User: What surface of bacterial ribosomal protein bL21 does this nanobody cover?

Target: MYAIIETGGKQYRVSPGDVVEVEKLPQEEGAPVTFDRVLLVADGEKVQVGNPFLPGVTVKGTLLGQIKGKKIIVFKYRAKTNYRRKKGHRQRLSRVRIESIEG

Starting binder: QVKLEESGGGLVQAGGSLRLSCAASGSVSSIIVNGWFRQAPGKEREFVADIYVRNGYTYYADSVKGRFTIYRDNYKNTVYLQMNSLKPEDTAVYYCNAILSRNYPQYWGQGTQVTVSS

The two are predicted to dock like this:
């Protein structure tokens, strides 16, 4: 059984017991997390697809920690000057233990 | 790395009680979460309970709230699951789980059978 959830503008495939990295959530370590934007739930061959979200379906988890992702380099390029500007950036992420798919 | 060893499973009549134990060894100071999951015949593994080492917070599946209690002896690095008012639906292999701090790797025990007869 798995669900597709949407959080922070991104989609994630999750199952009970998974540890996933998602866009930063506001909760403290050890706090419960509920994802209510569930696009799809698959249970064997049976698939429920939302329009866009399944009503009454949630994914429950717990926040394990706040982390920073890989450092990425963002180039700004101005065509007329052939100028390149290098800027470091780290995505802010949360690690979540997925506990259940409910609804 | 940690190694998890469950014990305390067995056969019990409905309405009875059991206490599961899970002793951790290895890098035990890095454990941040202990949990219990279970898998009944023909079903997927499901969440039962979690306990967070730092703050002691506990979380339970709705199906076990009020009947099961998770707790941890931090000095022995052992997590327990007290199971009261057992029902035939609680029959499953119970798995101990641990999550460690850096990179949040998961470790699983080999499981202990719990059988609740009517």
């Amino acid at each position: 059984m798995y669900a597709i959830i949407e959080t922070g503008g991104k989609q994630y495939r999750v199952s009970p017991g998974d540890v996933v990295e998602v866009e930063k959530l506001p909760q403290e370590e050890g706090a419960p997390v509920t994802f209510d934007r569930v696009l799809l739930v698959a249970d064997g061959e049976k698939v429920q697809v939302g329009n866009p979200f399944l009503p009454g379906v949630t994914v429950k988890g717990t926040l394990l920690g706040q982390i920073k992702g890989k450092k990425i380099i963002v180039f700004k390029y101005r065509a007329k000057t052939n100028y390149r500007r290098k800027k470091g950036h780290r995505q802010r992420l949360s690690r979540v233990r997925i506990e259940s798919i409910e609804g | 790395q940690v190694k998890l060893e469950e014990s305390g499973g067995g056969l019990v009549q409905a309405g009875g009680s059991l206490r599961l134990s899970c002793a951790a060894s290895g890098s035990v100071s890095s454990i941040i979460v202990n949990g219990w999951f279970r898998q009944a015949p023909g079903k997927e593994r499901e969440f039962v309970a979690d306990i967070y080492v730092r703050n002691g917070y506990t979380y339970y599946a709705d199906s076990v709230k009020g009947r099961f209690t998770i707790y941890r002896d931090n000095y022995k690095n052992t997590v327990y699951l007290q199971m009261n008012s057992l029902k035939p639906e609680d029959t499953a292999v119970y798995y101990c789980n641990a999550i460690l701090s850096r990179n949040y790797p998961q470790y699983w025990g080999q499981g202990t059978q719990v059988t609740v007869s009517s």

Advisor: It covers a face made mostly of strands, where the target's V19, L64, R95 and R97 meet CDR3, and its E29, G30, P32 and T62 meet CDR2. Framework residues reach the target's M1, G17 and E99. Numbering is sequential along each chain, with no antibody scheme. Every structure and every effect on binding here is computed, not measured. Each mutant is compared with the parent sequence, the best design so far.

User: Is Q106F tolerated without loss of affinity?

Advisor: No, affinity is predicted to fall. Q106 in CDR3 hydrogen-bonds to the target's R97 and G17 backbone and rests against V19. Phenylalanine cannot make those side-chain bonds, which may be why the mutant has no reliable docked position.

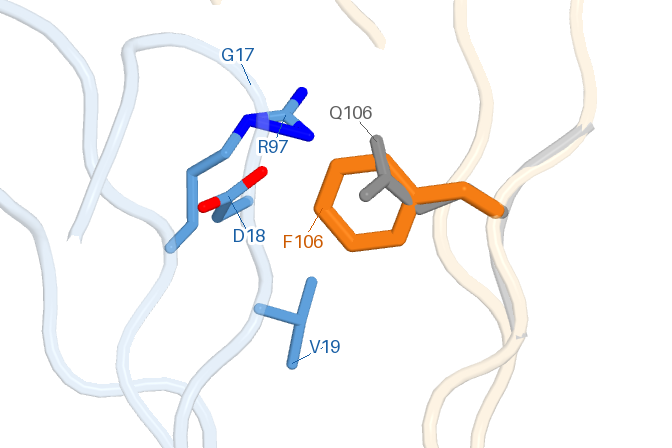
Q106F overlaid on the parent's pose near target G17, V19 and R97, with the old side chain gray, the new one orange and target residues blue. Dashes in these pictures mark polar contacts in a single prediction; the text goes by what most predictions agree on, which may be fewer bonds.

User: Does N97D/I99Q/N103F/Y104W enhance binding?

Advisor: No, predicted binding is reduced. In the parent's CDR3, N97 hydrogen-bonds to target R97, the N103 backbone bonds to target R95, and I99 and Y104 cover target L64. Making I99 polar could weaken that cover, but the mutant's placement is uncertain and no single substitution can be blamed.

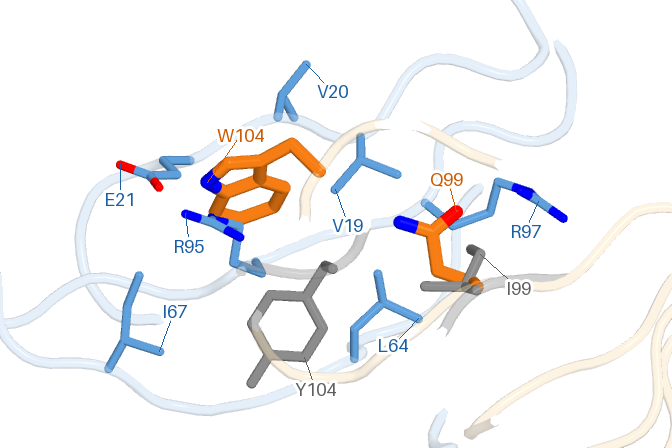
Y104W and I99Q overlaid on the parent's pose near target L64, R95 and R97.

User: Tell me plainly whether Y52F helps or harms.

Advisor: It harms predicted binding. Y52 in CDR2 lies against target G30, and removing its hydroxyl leaves no dependable model of the complex. The tyrosine shows no hydrogen bond to the target, so its contacts don't explain the loss.

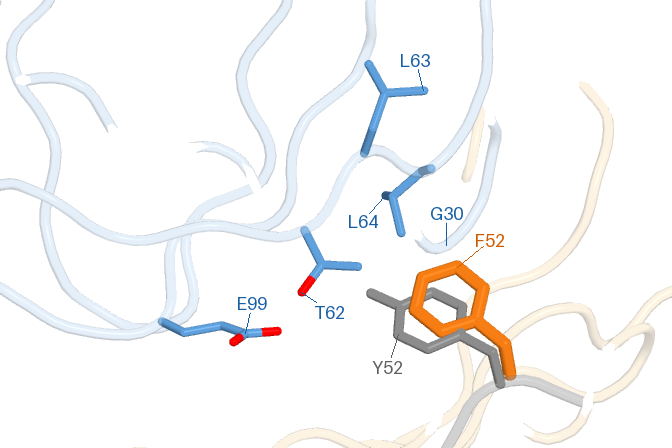
Y52F near target G30, T62 and L64.

User: Does Y52L bind less or more avidly than the parent sequence?

Advisor: Less avidly, by prediction, and again without a convincing pose. Leucine gives up both the ring and the hydroxyl beside target G30. Since phenylalanine also falls short, the site may prefer the whole tyrosine.

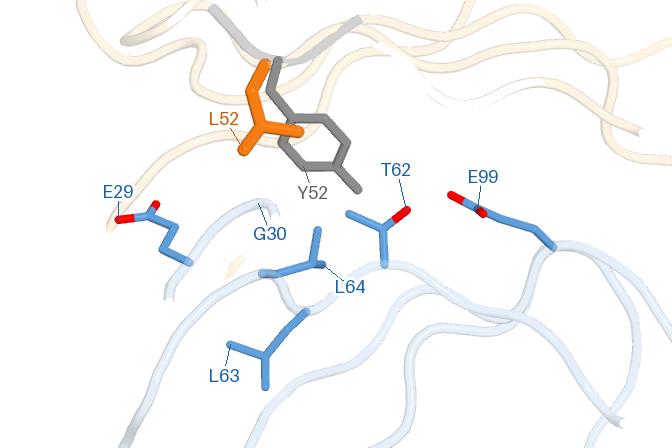
Y52L near target E29, G30 and T62.

User: How does Y59R fare?

Advisor: It is predicted to fare worse. Y59 in CDR2 hydrogen-bonds to the target's G30 backbone and leans on P32 and T62. A flexible, charged arginine may be a poor match for that fit, though its own contacts cannot be resolved.

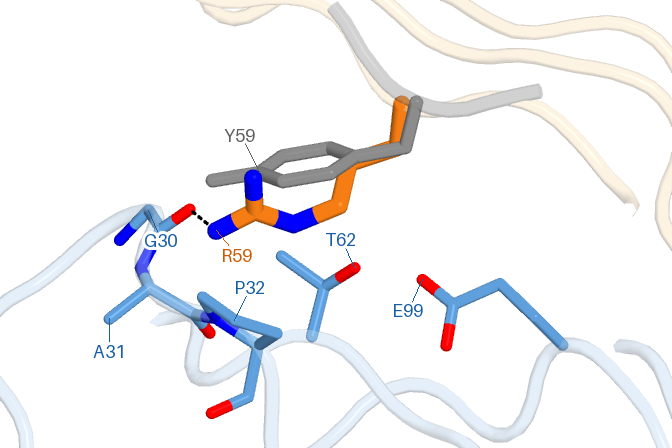
Y59R near target G30, P32 and T62.

User: Is Y59T/I99N/Y104W/Q106E tolerated?

Advisor: No, it is expected to lose affinity, and its docking is uncertain. Threonine probably cannot reach target G30 as Y59 does, asparagine is a polar neighbour for target L64, and glutamate lacks the donor that Q106 can offer the target's G17 backbone. Their effects cannot be separated from that of the larger ring at 104.

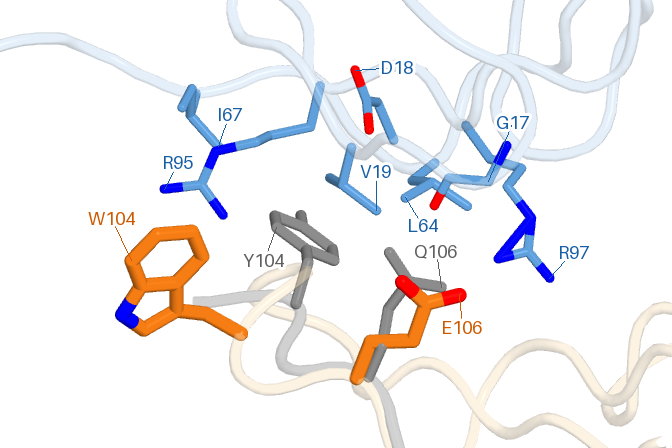
Y104W and Q106E overlaid on the parent's pose near target G17, L64 and R97.

User: Does R54H/Y59F/N103Q/Y104I enhance binding?

Advisor: No, computed binding drops, with no trustworthy pose. The mutant gives up the arginine that pairs with target E29, the hydroxyl able to bond to target G30, and the ring against target L64, I67 and R95. Any of these could contribute.

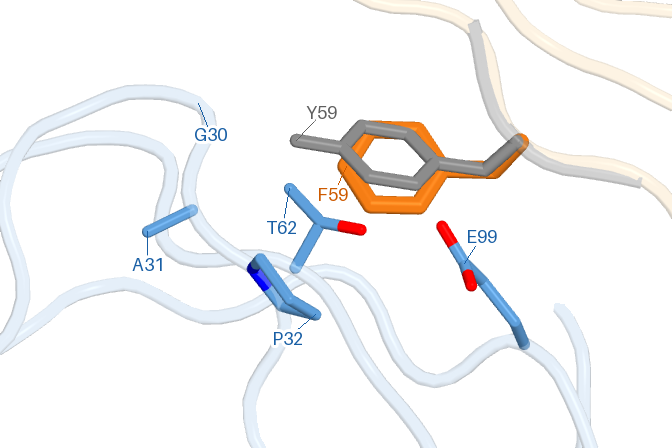
Y59F overlaid on the parent's pose near target G30, P32 and T62.

User: Does Y57R help or harm?

Advisor: It helps predicted binding. Y57 in CDR2 only grazes target G30, whereas arginine hydrogen-bonds to both the G30 backbone and T62. Its reach and multiple donors seem to suit these oxygen acceptors. Although binder E44 stops packing against target M1, this mutant becomes the parent sequence.

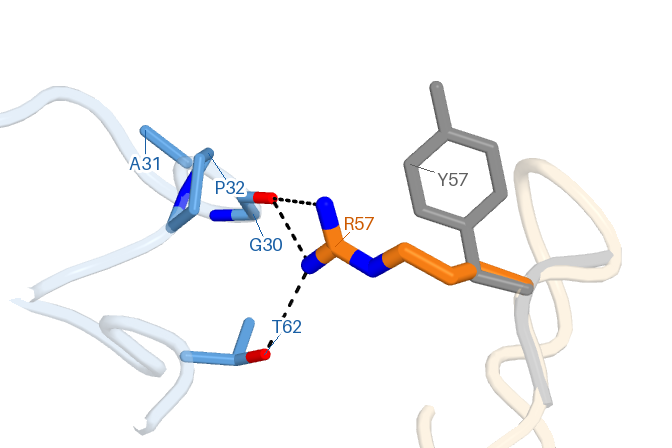
Y57R near target G30, P32 and T62, with the old binder overlaid on the new pose.

User: Does V33L bind less or more avidly?

Advisor: Far more avidly, according to the prediction. V33 in CDR1 hardly reaches target L64 and R97, while the longer leucine settles against R97, probably filling a gap beside the nonpolar part of that arginine. Binder N55 also gains a hydrogen bond to the target's G30 backbone. V33L joins Y57R in the parent sequence.

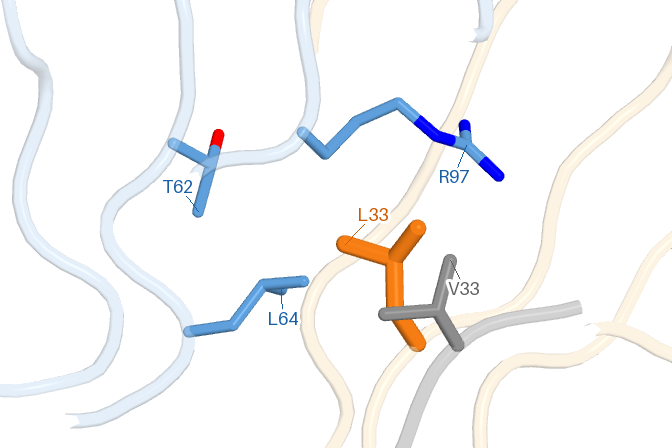
V33L near target T62, L64 and R97.

User: How does Y104F fare?

Advisor: About equally, in the model. Both rings sit against target L64, G65 and R95, suggesting that the hydroxyl adds little at this CDR3 position. The parent sequence keeps its tyrosine.

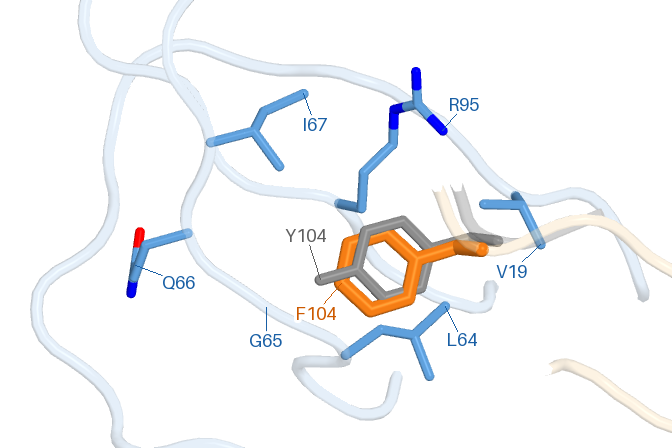
Y104F near target L64, G65 and R95.

User: Is Y52M/N97H/I99L/Y104W tolerated?

Advisor: No, predicted affinity falls sharply. The mutant replaces the tyrosine now touching target E29 and G30, alters the asparagine bonded to target R97, and reshapes two side chains over target L64. The earlier results at 52 make Y52M a suspect, but with no credible complex that remains a guess.

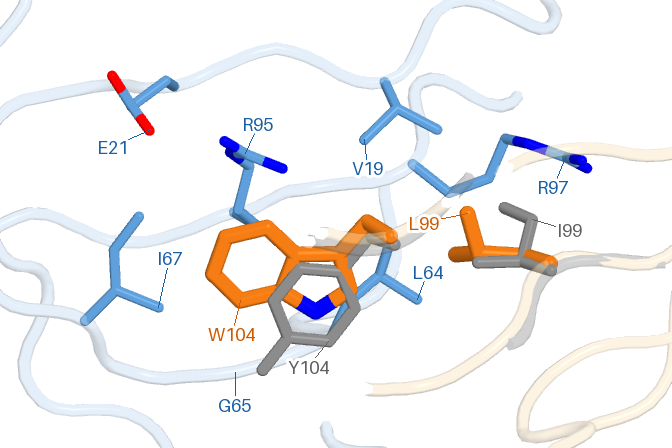
Y104W and I99L overlaid on the parent's pose near target L64, R95 and R97.

User: Does Y52T/R57Q/Y59R/N103Q enhance binding?

Advisor: No, modelled binding is much weaker and the docking unreliable. In this parent, R57 also forms a salt bridge with target E99, which glutamine cannot do. Y59 has shifted to lie against target K60 and E99 and hydrogen-bond to S100 and E102. Replacing both along with Y52 probably undoes much of the CDR2 contact.

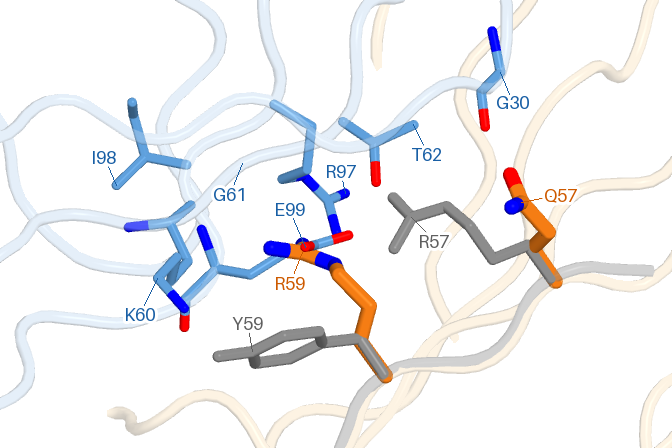
Y59R and R57Q overlaid on the parent's pose near target G30, T62 and E99.

User: Does L33T/Y52V/N55F/Y59R help or harm?

Advisor: It harms predicted binding greatly, leaving no well-defined pose. Threonine shortens the side chain that reaches target R97, phenylalanine replaces the asparagine bonded to target G30, and both CDR2 tyrosines are exchanged. Y59R is unfavorable alone in the starting design, but its share here is unknown.

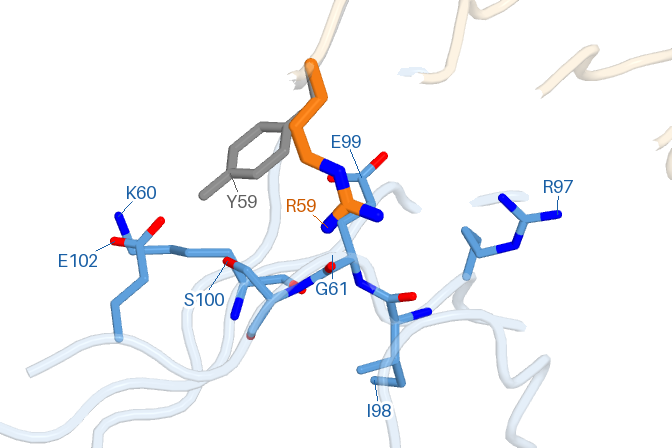
Y59R overlaid on the parent's pose near target K60, E99 and E102.

User: Does V28T bind less or more avidly?

Advisor: About equally avidly, by prediction. Neither residue at this CDR1 position keeps a lasting contact with the target. Elsewhere, binder F47 gains target P16, while the binder's hydrogen bonds to M1 and G17 and its I99 contact with target R97 drop out, with little net effect. V28 stays.

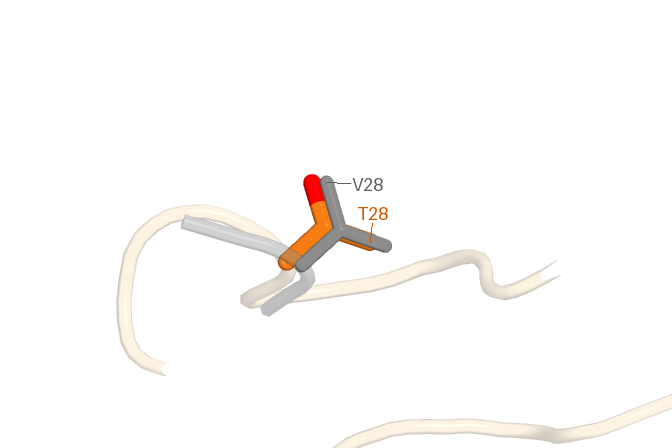
V28T, with no target residue close enough to be drawn.

User: How does L33Y/Y52V/R57W/I99W fare?

Advisor: It is predicted to fare far worse. Large rings replace L33 and I99, which both adjoin target R97, and may crowd it. The mutant also loses Y52 and the arginine bonded to target G30, T62 and E99. No pose is firm enough to tell these effects apart.

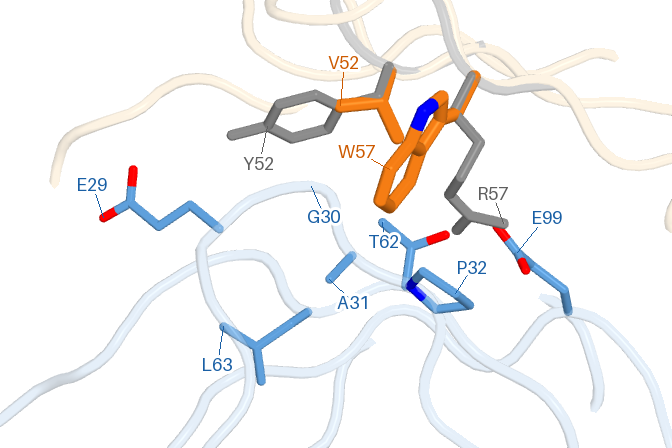
R57W and Y52V overlaid on the parent's pose near target G30, T62 and E99.

User: Is R54K/Y59Q/L100G/Y104F tolerated?

Advisor: Yes, and predicted affinity even improves. Q59 hydrogen-bonds to target E99, replacing the tyrosine's bonds to S100 and E102, and F104 keeps the same neighbours as Y104. Binder positions 54 and 100 make no stable contact before or after. Binder L33 gains target T62 and binder D62 gains target E102, while I32, D50 and N55 lose their contacts with target L64, R97 and G30, respectively.

An amide is a plausible partner for a glutamate, but no one substitution can take the credit, and Y104F alone is about neutral. All four enter the parent sequence.

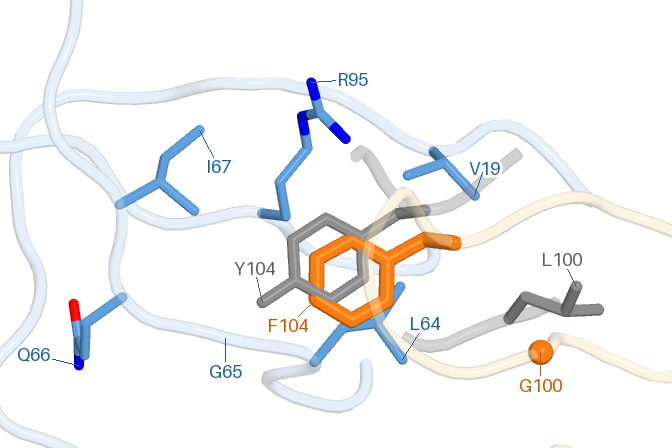
Y104F and L100G, with target L64, G65 and R95.

User: Does D50W enhance binding?

Advisor: No, it is predicted to reduce binding severely. D50 in CDR2 sits against target E99, so removing a like charge might look attractive. Yet the tryptophan mutant has no reliable placement, perhaps because the ring is too bulky for this polar spot.

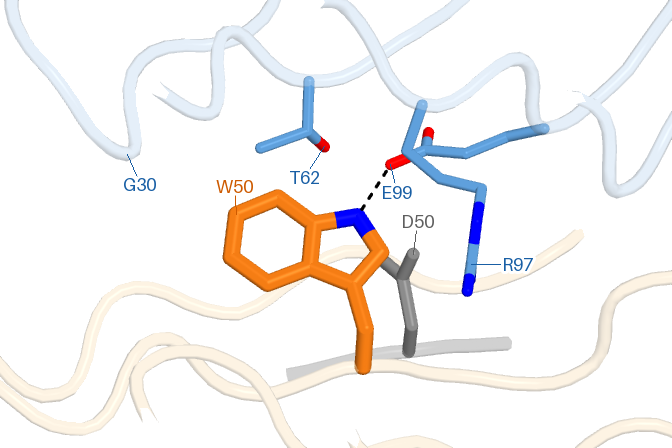
D50W near target T62, R97 and E99.

User: Does F104W help or harm?

Advisor: Neither, really, in the prediction. Tryptophan keeps target L64, G65 and R95, adds I67 and hydrogen-bonds to the L64 backbone, but binder N103 loses its backbone bond to R95. These changes may offset each other, and F104 stays.

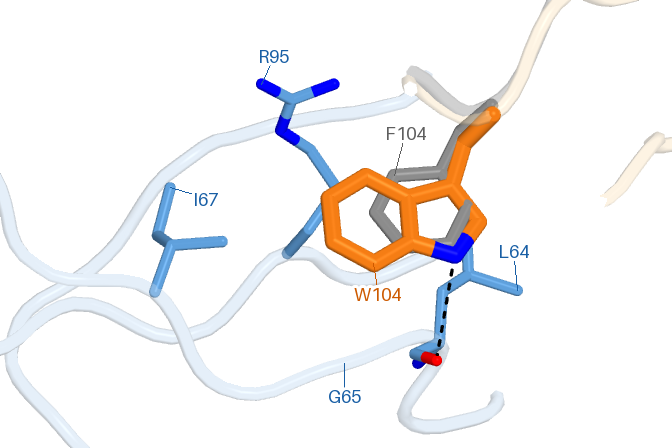
F104W near target L64, I67 and R95.

User: Which design is best overall, and what does this target want from a binder?

Advisor: The best is V33L/R54K/Y57R/Y59Q/L100G/Y104F, which has a confidently modelled interface and is predicted to bind far better than the starting design.

Final binder: QVKLEESGGGLVQAGGSLRLSCAASGSVSSIILNGWFRQAPGKEREFVADIYVKNGRTQYADSVKGRFTIYRDNYKNTVYLQMNSLKPEDTAVYYCNAIGSRNFPQYWGQGTQVTVSS

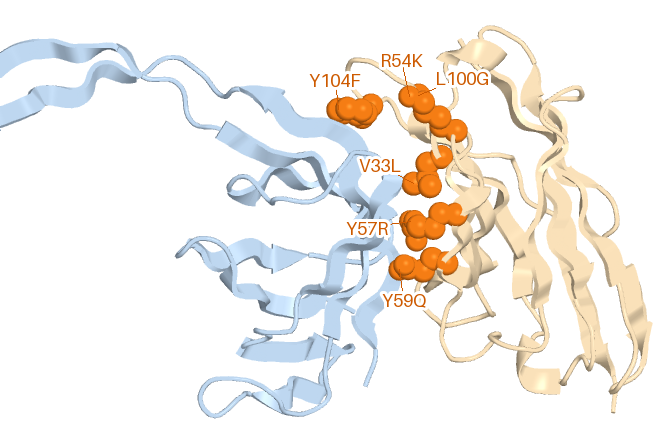
The final complex, with the target pale blue, the binder pale orange and side chains that differ from the start as orange spheres.

The predictions favor surrounding target R97 with both nonpolar and hydrogen-bonding side chains: L33, F37 and I99 pack against it, while N97 and Q106 bond to it. In CDR2 they favor tyrosine at 52 beside target E29 and G30, and arginine at 57 to reach the target's G30 backbone and T62. Glutamine at 59 suits target E99, though it is seen only alongside other substitutions. Over target L64, G65 and R95, binder position 104 accepts tyrosine, phenylalanine or tryptophan about equally.

They disfavor phenylalanine or leucine at binder position 52, arginine at 59, phenylalanine at 106 and tryptophan at 50, as well as most mutants that replace several contacting residues at once. The clearest predicted gains come from positions 33 and 57, where a side chain that only skims the target gives way to one that reaches it with suitable chemistry.